# A nanobody against a Burkholderiales immunity protein

A cysteine, followed by a pair of tyrosines, sits in a loop on the surface of our target, an immunity protein from a Burkholderiales contact-dependent growth inhibition system. That loop and the helical segments around it form the site for a 118-residue nanobody. None of these binders has been made or tested, and all structures and binding effects are computed predictions.

Target sequence, possibly one domain of the protein: MLDFWGGSVMGVHRILRCLFSACLNQDFDLIFGTADDAIRAFFDHGSRDEVLAAIEEIRAIVNMNLQESEAQKLILEDLGSCYYYPADWPSAALWLNHVVGLLGG

Starting nanobody: QVQLVETGGGLVQPGGSLKLSCAASGSTFRFSRMGWYRQAPGKQRELVATMSSPGYTESEDSVKGRFTISRDNAKNTVYLQMNSLKPEDTAVYYCNAIRSSRRGEQYWGQGTQVTVSS

Predicted complex (target, then binder):
């Protein structure tokens, strides 16, 4: 398992990096089924504090109003998601707000 | 691991119609963005139409109103209905799949020739 709730980098995306790289890993579809199922597993098994931190980190990204290409780089490269949200969603903001909903936000 | 097999190409007169089919192997079809691209001789491959798994579509302006993309998840098949065909539609048409897992891994078919000529 990767460093469970963070990397070596101090940043506003520490919990989200862990969530995306661990739960939306290369085999998430074999382990969980859908990306939503993986997010629900994080909701069900993560601590309350971790879930709230993930929500806040997601909202911070949405509020940056990134260009779509910048959002794709952040989510798919920097945060390490192997879930390719552009296949299912028109934009990062739409997908990320959906994830907040799955986390109870 | 994913195979895409296109059928339905051929020779047709201007104004005619063709329906292309692309059968996908495996369970990844339902969770893939499916699409059609085309490449005319000496030109770059260009988008024709795509459809996401939830059903969002995108088409090149030159084919809007004439070409319709659809999918049948039960048959793991995506279609391109081409009406009012013009000589400039002559190209090899390729099926494409972008899966939502594995960082958006892409798969391409071998292509099917569409020739619109008198």
């Amino acid at each position: 398992m990767l460093d469970f709730w963070g990397g070596s980098v101090m940043g506003v995306h520490r919990i989200l990096r862990c969530l995306f790289s661990a739960c939306l890993n290369q085999d998430f579809d074999l382990i969980f089924g859908t990306a939503d199922d993986a997010i629900r597993a994080f909701f069900d098994h993560g601590s309350r504090d971790e879930v709230l931190a993930a929500i806040e980190e997601i909202r911070a990204i949405v509020n940056m109003n990134l260009q779509e290409s910048e959002a794709q780089k952040l989510i798919l490269e920097d945060l390490g998601s192997c879930y390719y949200y552009p296949a299912d969603w028109p934009s990062a903001a739409l997908w990320l707000n959906h994830v907040v909903g799955l986390l109870g936000g | 691991q994913v195979q895409l097999v296109e059928t339905g190409g051929g020779l047709v007169q201007p104004g005619g119609s063709l329906k292309l089919s692309c059968a996908a192997s495996g369970s990844t079809f339902r969770f893939s963005r499916m699409g059609w691209y085309r490449q005319a001789p000496g030109k770059q491959r260009e988008l024709v139409a795509t459809m996401s798994s939830p059903g969002y579509t995108e088409s090149e302006d030159s084919v809007k109103g004439r070409f319709t993309i659809s999918r049948d998840n039960a048959k793991n098949t995506v279609y391109l209905q081409m009406n009012s065909l013009k000589p400039e539609d002559t190209a090899v048409y390729y099926c494409n799949a972008i899966r939502s897992s594995r960082r958006g891994e892409q798969y391409w078919g071998q292509g099917t020739q569409v020739t619109v000529s008198s």

Numbering runs sequentially along each chain and follows no antibody scheme. Substitutions are always in the binder, whose three binding loops are CDR1, CDR2 and CDR3. Each variant is built on, and compared with, the best design so far, called the reference. We begin with the starting nanobody in that role.

## CDR3 at the target's Asp29 and Cys82

If we make R99Q+R103Q, do we lose predicted affinity?

Prediction: Yes, affinity falls. In the reference, binder Arg99 forms a salt bridge with target Asp29. Binder Arg103 hydrogen-bonds to the backbones of target Leu76 and Cys82 and rests against the cysteine. Glutamine can hydrogen-bond but has no charge for a salt bridge. The variant has no reliable pose, and the loss cannot be assigned to either substitution.

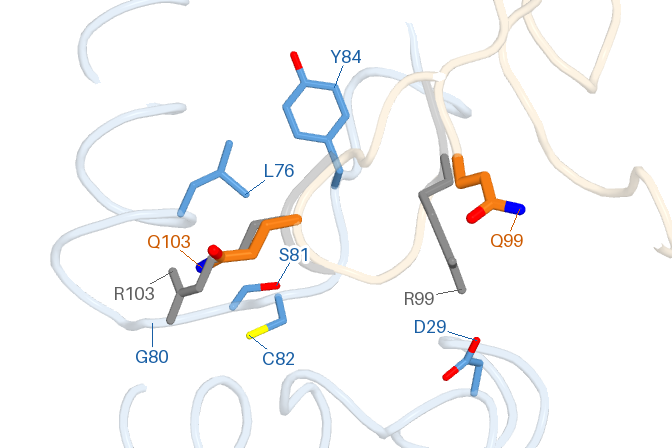
R99Q+R103Q near target Asp29, Leu76 and Cys82, with old side chains in gray, new ones in orange and target residues in blue. Only one of the repeated predictions is pictured each time, with dashes for its possible hydrogen bonds; the description keeps to bonds found in a majority of the models.

Is the R103M variant expected to bind the target worse?

Prediction: Yes, worse. Methionine keeps a long, flexible side chain beside target Cys82 but lacks arginine's hydrogen-bond donors. With no dependable pose, we cannot tell which contacts survive, or conclude that this position needs a charge.

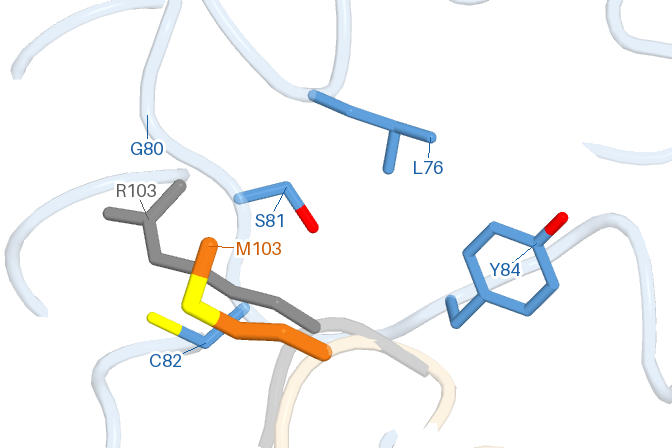
R103M beside target Leu76, Cys82 and Tyr84.

Does the S101I variant outperform the reference in predicted binding?

Prediction: No, they perform alike. Like the serine, isoleucine lies against target Phe28 and Asp29, but it loses the hydrogen bond to Asp29. The salt bridge to that aspartate passes from binder Arg99 to Arg102, and binder Ser53 gains hydrogen bonds to target Ala87 and Asp88. These gains and losses may cancel. The reference keeps its serine.

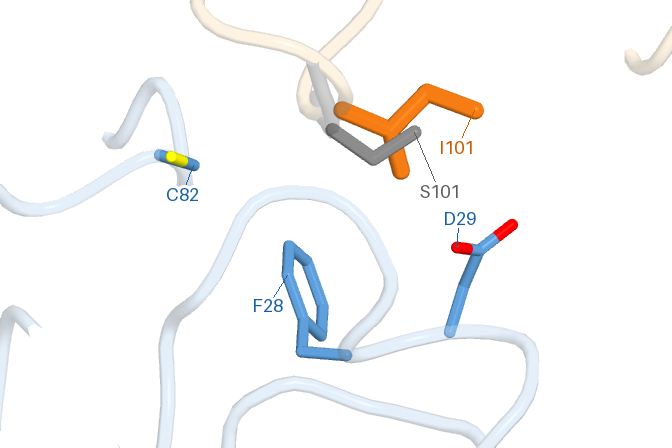
S101I with target Phe28, Asp29 and Cys82.

## CDR2 and the neighboring loops

If we make Y56V+G104V, does modelled affinity drop?

Prediction: Yes, it drops. Binder Tyr56 in CDR2 rests on target Pro90, a common pairing of aromatic ring and proline, while binder Gly104 only grazes target Tyr84. Valine shortens the first side chain and restricts the backbone at the second position. Either could matter, but the variant's placement is too uncertain to say.

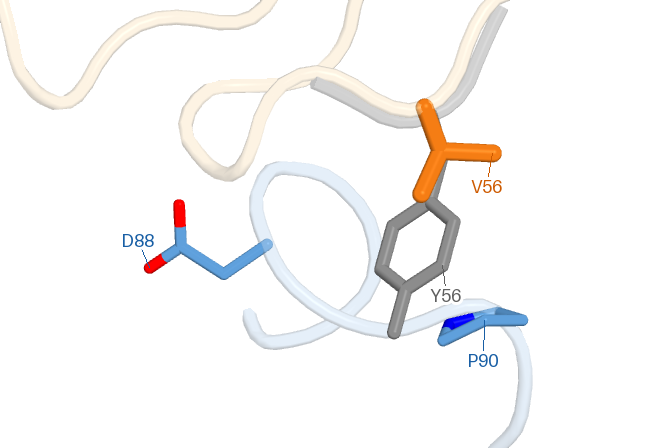
Y56V near target Asp88 and Pro90, with the variant laid onto the earlier design's pose.

Is Y56D+R102L going to bind worse in the model?

Prediction: Yes, worse. Aspartate replaces the ring on target Pro90 with a negative charge, not far from target Asp88. Binder Arg102 bonds to target Cys82 backbone to backbone, which leucine could in principle also do. No clear pose emerges, so the two effects remain tangled.

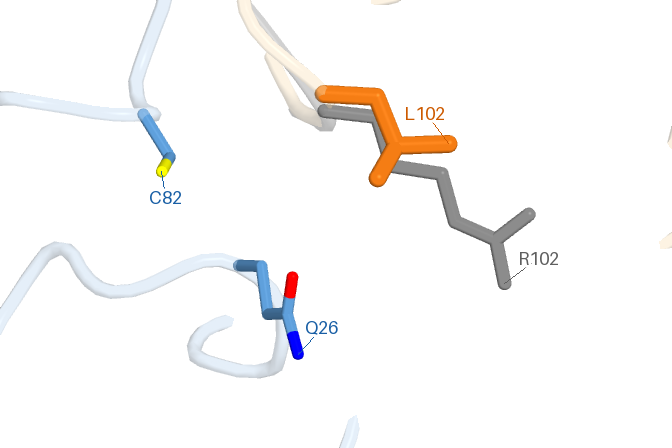
R102L near target Gln26 and Cys82.

Does F31L+S100T beat the reference at predicted binding?

Prediction: No, the two are about level. Binder Phe31 in CDR1 touches target Thr34. Binder Ser100 lies against target Tyr83 and shares a backbone hydrogen bond with Tyr84. Leucine stays hydrophobic and threonine keeps a hydroxyl, which may explain the tolerance, though the new pose is uncertain. Neither substitution is carried forward.

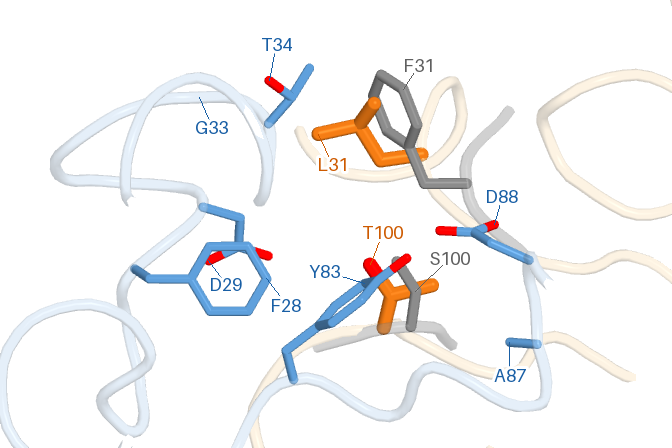
F31L+S100T with target Thr34, Tyr83 and Asp88.

If we make S52Y+S101Y, do we give up predicted affinity?

Prediction: Yes, affinity falls. Binder Ser52 just brushes target Ala87 and Asp88, and binder Ser101 sits against target Phe28 and Asp29. Large, rigid rings could be hard to fit in place of these serines, but without a trustworthy pose that is only a guess.

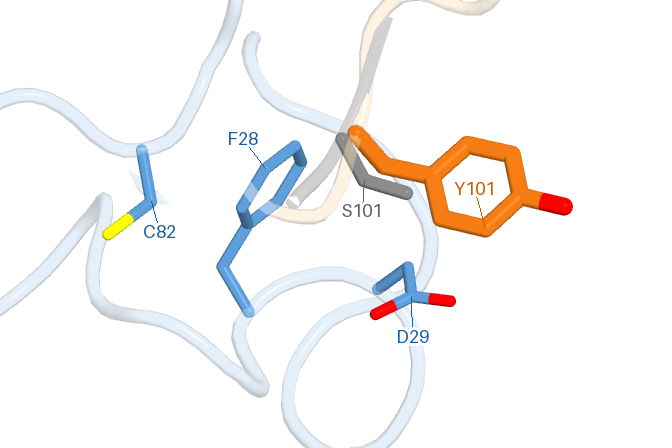
S101Y beside target Phe28, Asp29 and Cys82.

Is the S52D+I98T variant expected to bind more weakly?

Prediction: Yes, more weakly. Aspartate at binder position 52 would put a like charge near target Asp88, and threonine would trim the hydrophobic surface that binder Ile98 offers target Tyr84. Both are plausible costs, although the model finds no convincing arrangement in which to check them.

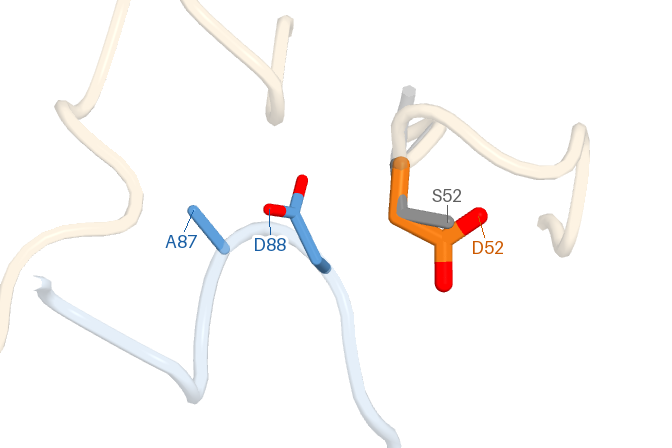
S52D near target Ala87 and Asp88, with the variant laid onto the earlier design's pose.

Does P54L+S100R outperform the reference at modelled binding?

Prediction: No, it underperforms. Binder Pro54 contacts target Asp88 and constrains the CDR2 backbone, which leucine would loosen. Arginine needs far more room than Ser100 beside target Tyr83 and Tyr84. The pose is unresolved, so neither explanation is established.

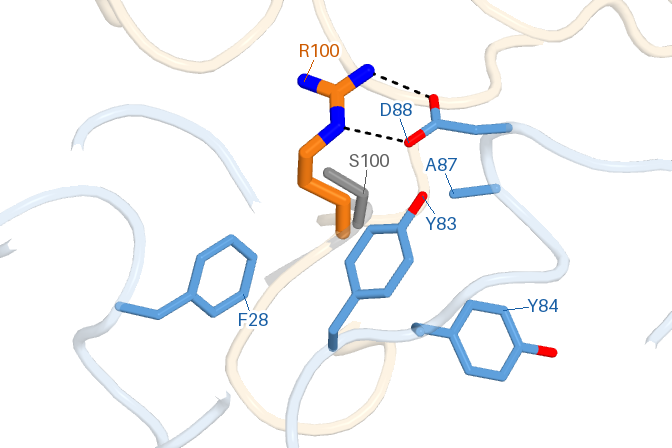
S100R among target Tyr83, Tyr84 and Asp88.

## CDR3 along the target's paired tyrosines

If we make S101R+R103W, do we lose computed affinity?

Prediction: Yes, affinity declines. The pair removes the binder hydroxyl near target Phe28 and Asp29, and puts a bulky indole where Arg103 meets target Leu76 and Cys82. This variant cannot be placed reliably, and the result does not condemn either substitution individually.

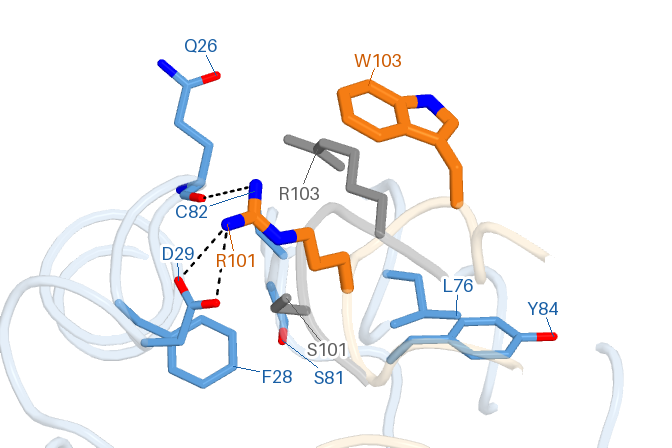
S101R+R103W with target Phe28, Asp29, Leu76 and Cys82.

Is the R103P variant predicted to bind the target worse?

Prediction: No, far better. Proline gives up the arginine's bonds to target Leu76 and Cys82 and makes no lasting contact of its own. Instead, the nanobody shifts. Binder Phe29 settles onto target Asp29 and Leu30, and binder Ser52 hydrogen-bonds to the backbone of target Asp88. Binder Arg33 loses its original contacts with target Pro86 and Ala87, and binder Ile98 leaves target Tyr84.

Glutamine, methionine and tryptophan at this position all appeared in weaker variants, so simply removing arginine seems insufficient. Proline's ring restricts the backbone and may shape CDR3 to suit the new pose. R103P becomes the reference.

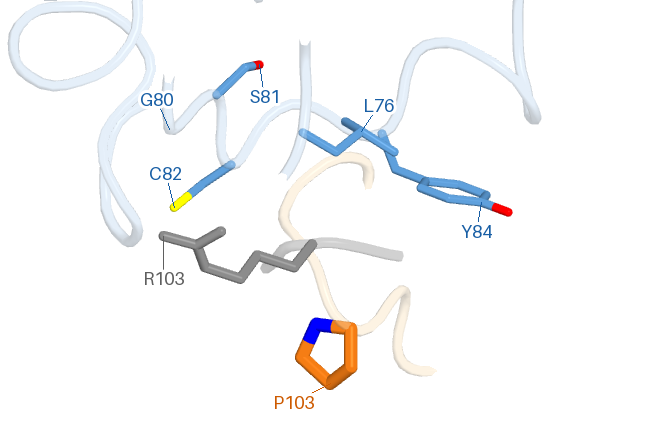
R103P near target Leu76, Cys82 and Tyr84.

Does S32G+S101R outperform this reference in predicted binding?

Prediction: Yes, it outperforms. Arginine at binder position 101 stays against target Phe28, and glycine at 32, like the serine before it, scarcely reaches the target. The contacts change elsewhere: the binder's Ser100 and the backbone of its Arg33 gain hydrogen bonds to target Asp88, while its Ser53 loses them. Binder Phe29 also slips off target Leu30.

S101R was part of a weaker variant earlier, so its partner substitution or the shifted pose may matter. We cannot divide the credit, and both substitutions join the reference.

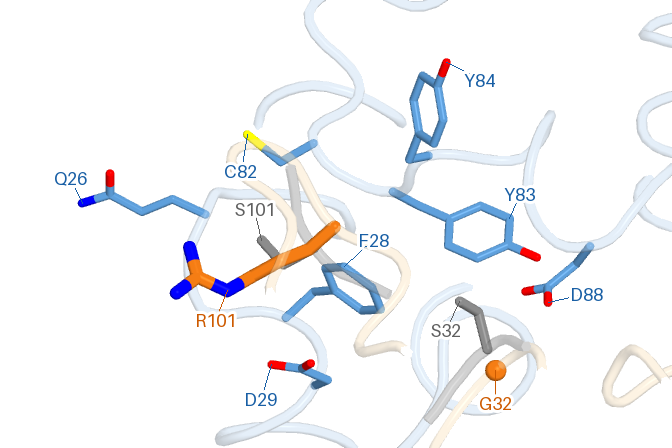
S32G+S101R with target Gln26, Phe28 and Asp88.

If we make S100D, does predicted affinity suffer?

Prediction: Yes, it falls. Aspartate preserves the packing on target Tyr83 and the backbone bond to Tyr84. However, the serine's hydrogen bond to target Asp88 gives way to two negative charges close together. Repulsion is the likely cost, and binder Ser53 regaining its bonds to Asp88 does not make up the loss.

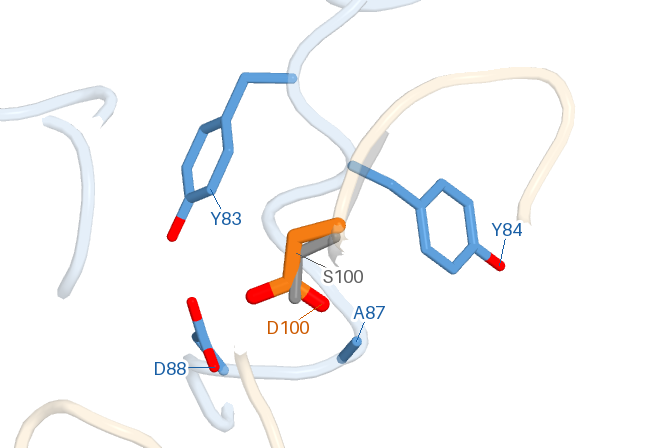
S100D with target Tyr83, Tyr84 and Asp88.

Is the R99Y variant expected to bind worse?

Prediction: Yes, far worse. Binder Arg99 packs against target Asp29 and forms a salt bridge with it, whereas tyrosine only skims target Tyr84 and Ala87. The binder's Arg33 and Ser100 also lose hydrogen bonds to target Asp88, despite some new backbone bonds elsewhere. Together with the earlier variant containing R99Q, this suggests that a positive charge here helps anchor the interface.

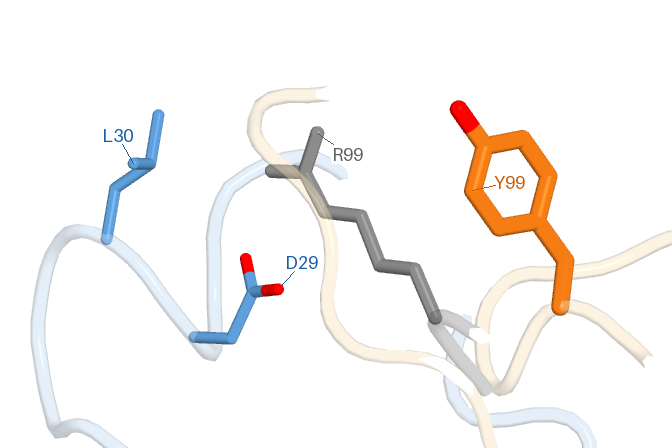
R99Y near target Asp29 and Leu30.

## CDR1 at the target's Leu30, Gly33 and Thr34

Does F29Y+R33S bind better than the reference in the model?

Prediction: No, it underperforms. Tyrosine at binder position 29 keeps the contact with target Asp29 and adds Leu30. Serine at 33, however, loses the arginine's hydrogen bonds to target Ala87 and Asp88. Those lost bonds are the more visible cost, though neither substitution is tried alone.

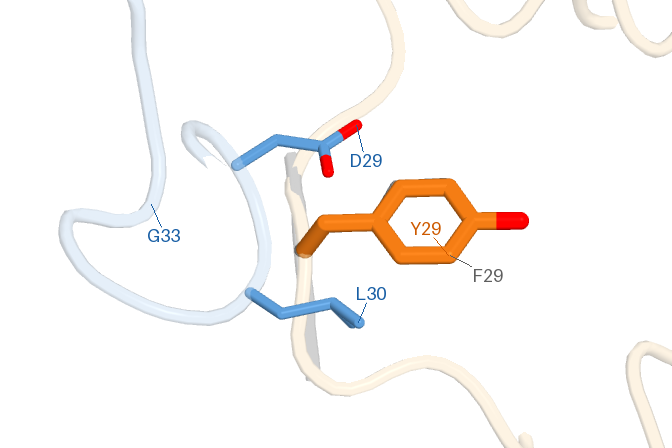
F29Y beside target Asp29, Leu30 and Gly33.

If we make T28R+R30Y, do we lose predicted affinity?

Prediction: No, we gain it. Binder Thr28 hardly reaches the target, but the longer arginine lies against target Leu30. At binder position 30, tyrosine rests on target Gly33 and Thr34, replacing an arginine that touched Thr34 and shared a backbone bond with Gly33. Glycine has no side chain, so a flat ring can approach it closely.

The added packing may outweigh the loss of that bond and of the one between binder Arg33 and target Asp88. Both substitutions are carried into the reference.

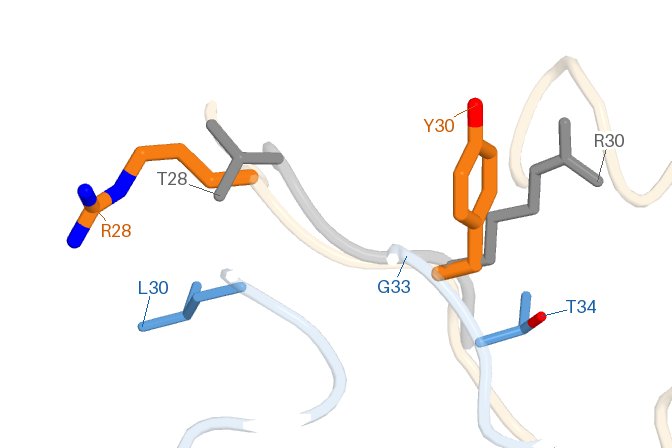
T28R+R30Y against target Leu30, Gly33 and Thr34.

Is Y30F+S52G predicted to bind the target worse?

Prediction: Yes, far worse. Phenylalanine at binder position 30 still touches target Thr34 but no longer covers Gly33. Glycine at 52 loses the serine's packing and hydrogen bond at target Asp88, although binder Ser53 picks up a bond there. Each substitution removes just one small group, and either or both could account for the drop.

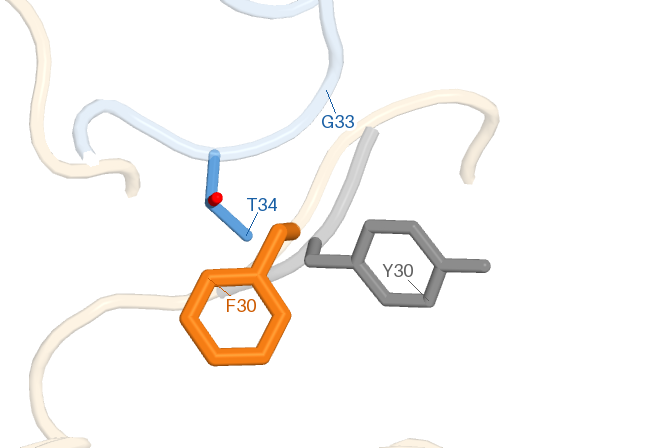
Y30F near target Gly33 and Thr34.

## The whole interface

The best design carries T28R+R30Y+S32G+S101R+R103P. It is predicted to bind far better than the starting nanobody, and its interface is modelled with confidence.

Final nanobody: QVQLVETGGGLVQPGGSLKLSCAASGSRFYFGRMGWYRQAPGKQRELVATMSSPGYTESEDSVKGRFTISRDNAKNTVYLQMNSLKPEDTAVYYCNAIRSRRPGEQYWGQGTQVTVSS

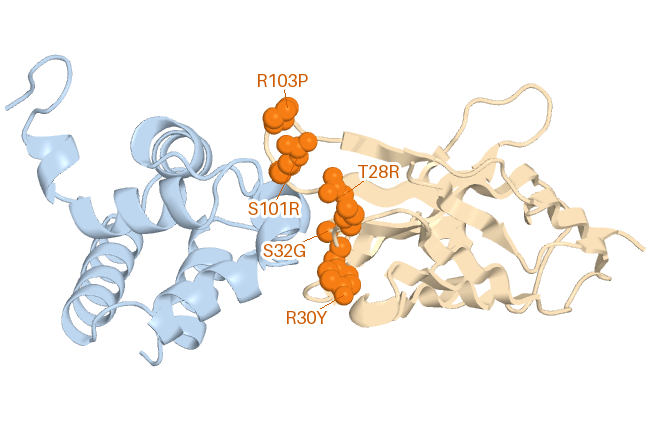
The final complex, with the target in pale blue, the binder in pale orange and side chains that differ from the start as orange spheres.

The predictions favor a binder that satisfies two target aspartates in different ways. Asp29 takes a salt bridge from binder Arg99. Asp88 takes hydrogen bonds from small, neutral side chains, binder Ser100 and Ser52, while binder Arg33 bonds to the backbone of neighboring Ala87.

Between them, CDR3 pairs with the target's backbone, Ser100 with Tyr84 and Arg102 with Cys82. Binder Arg102 also reaches target Leu76, and binder Arg101 lies on target Phe28 and bonds to the backbone of Gln26. Proline is favored at binder position 103, probably for loop shape, since it needs no direct contact.

At the edges, the models favor rings and long side chains. Binder Arg28, Phe29 and Tyr30 cover target Asp29, Leu30, Gly33 and Thr34, while binder Pro54 and Tyr56 cover target Asp88, Trp89 and Pro90.

The clearest predicted changes to avoid are an acidic side chain facing target Asp88 and the loss of the positive charge at binder position 99. Variants that shrink binder Arg33, Ser52 or Tyr56 also fare worse, but that evidence comes only from paired substitutions.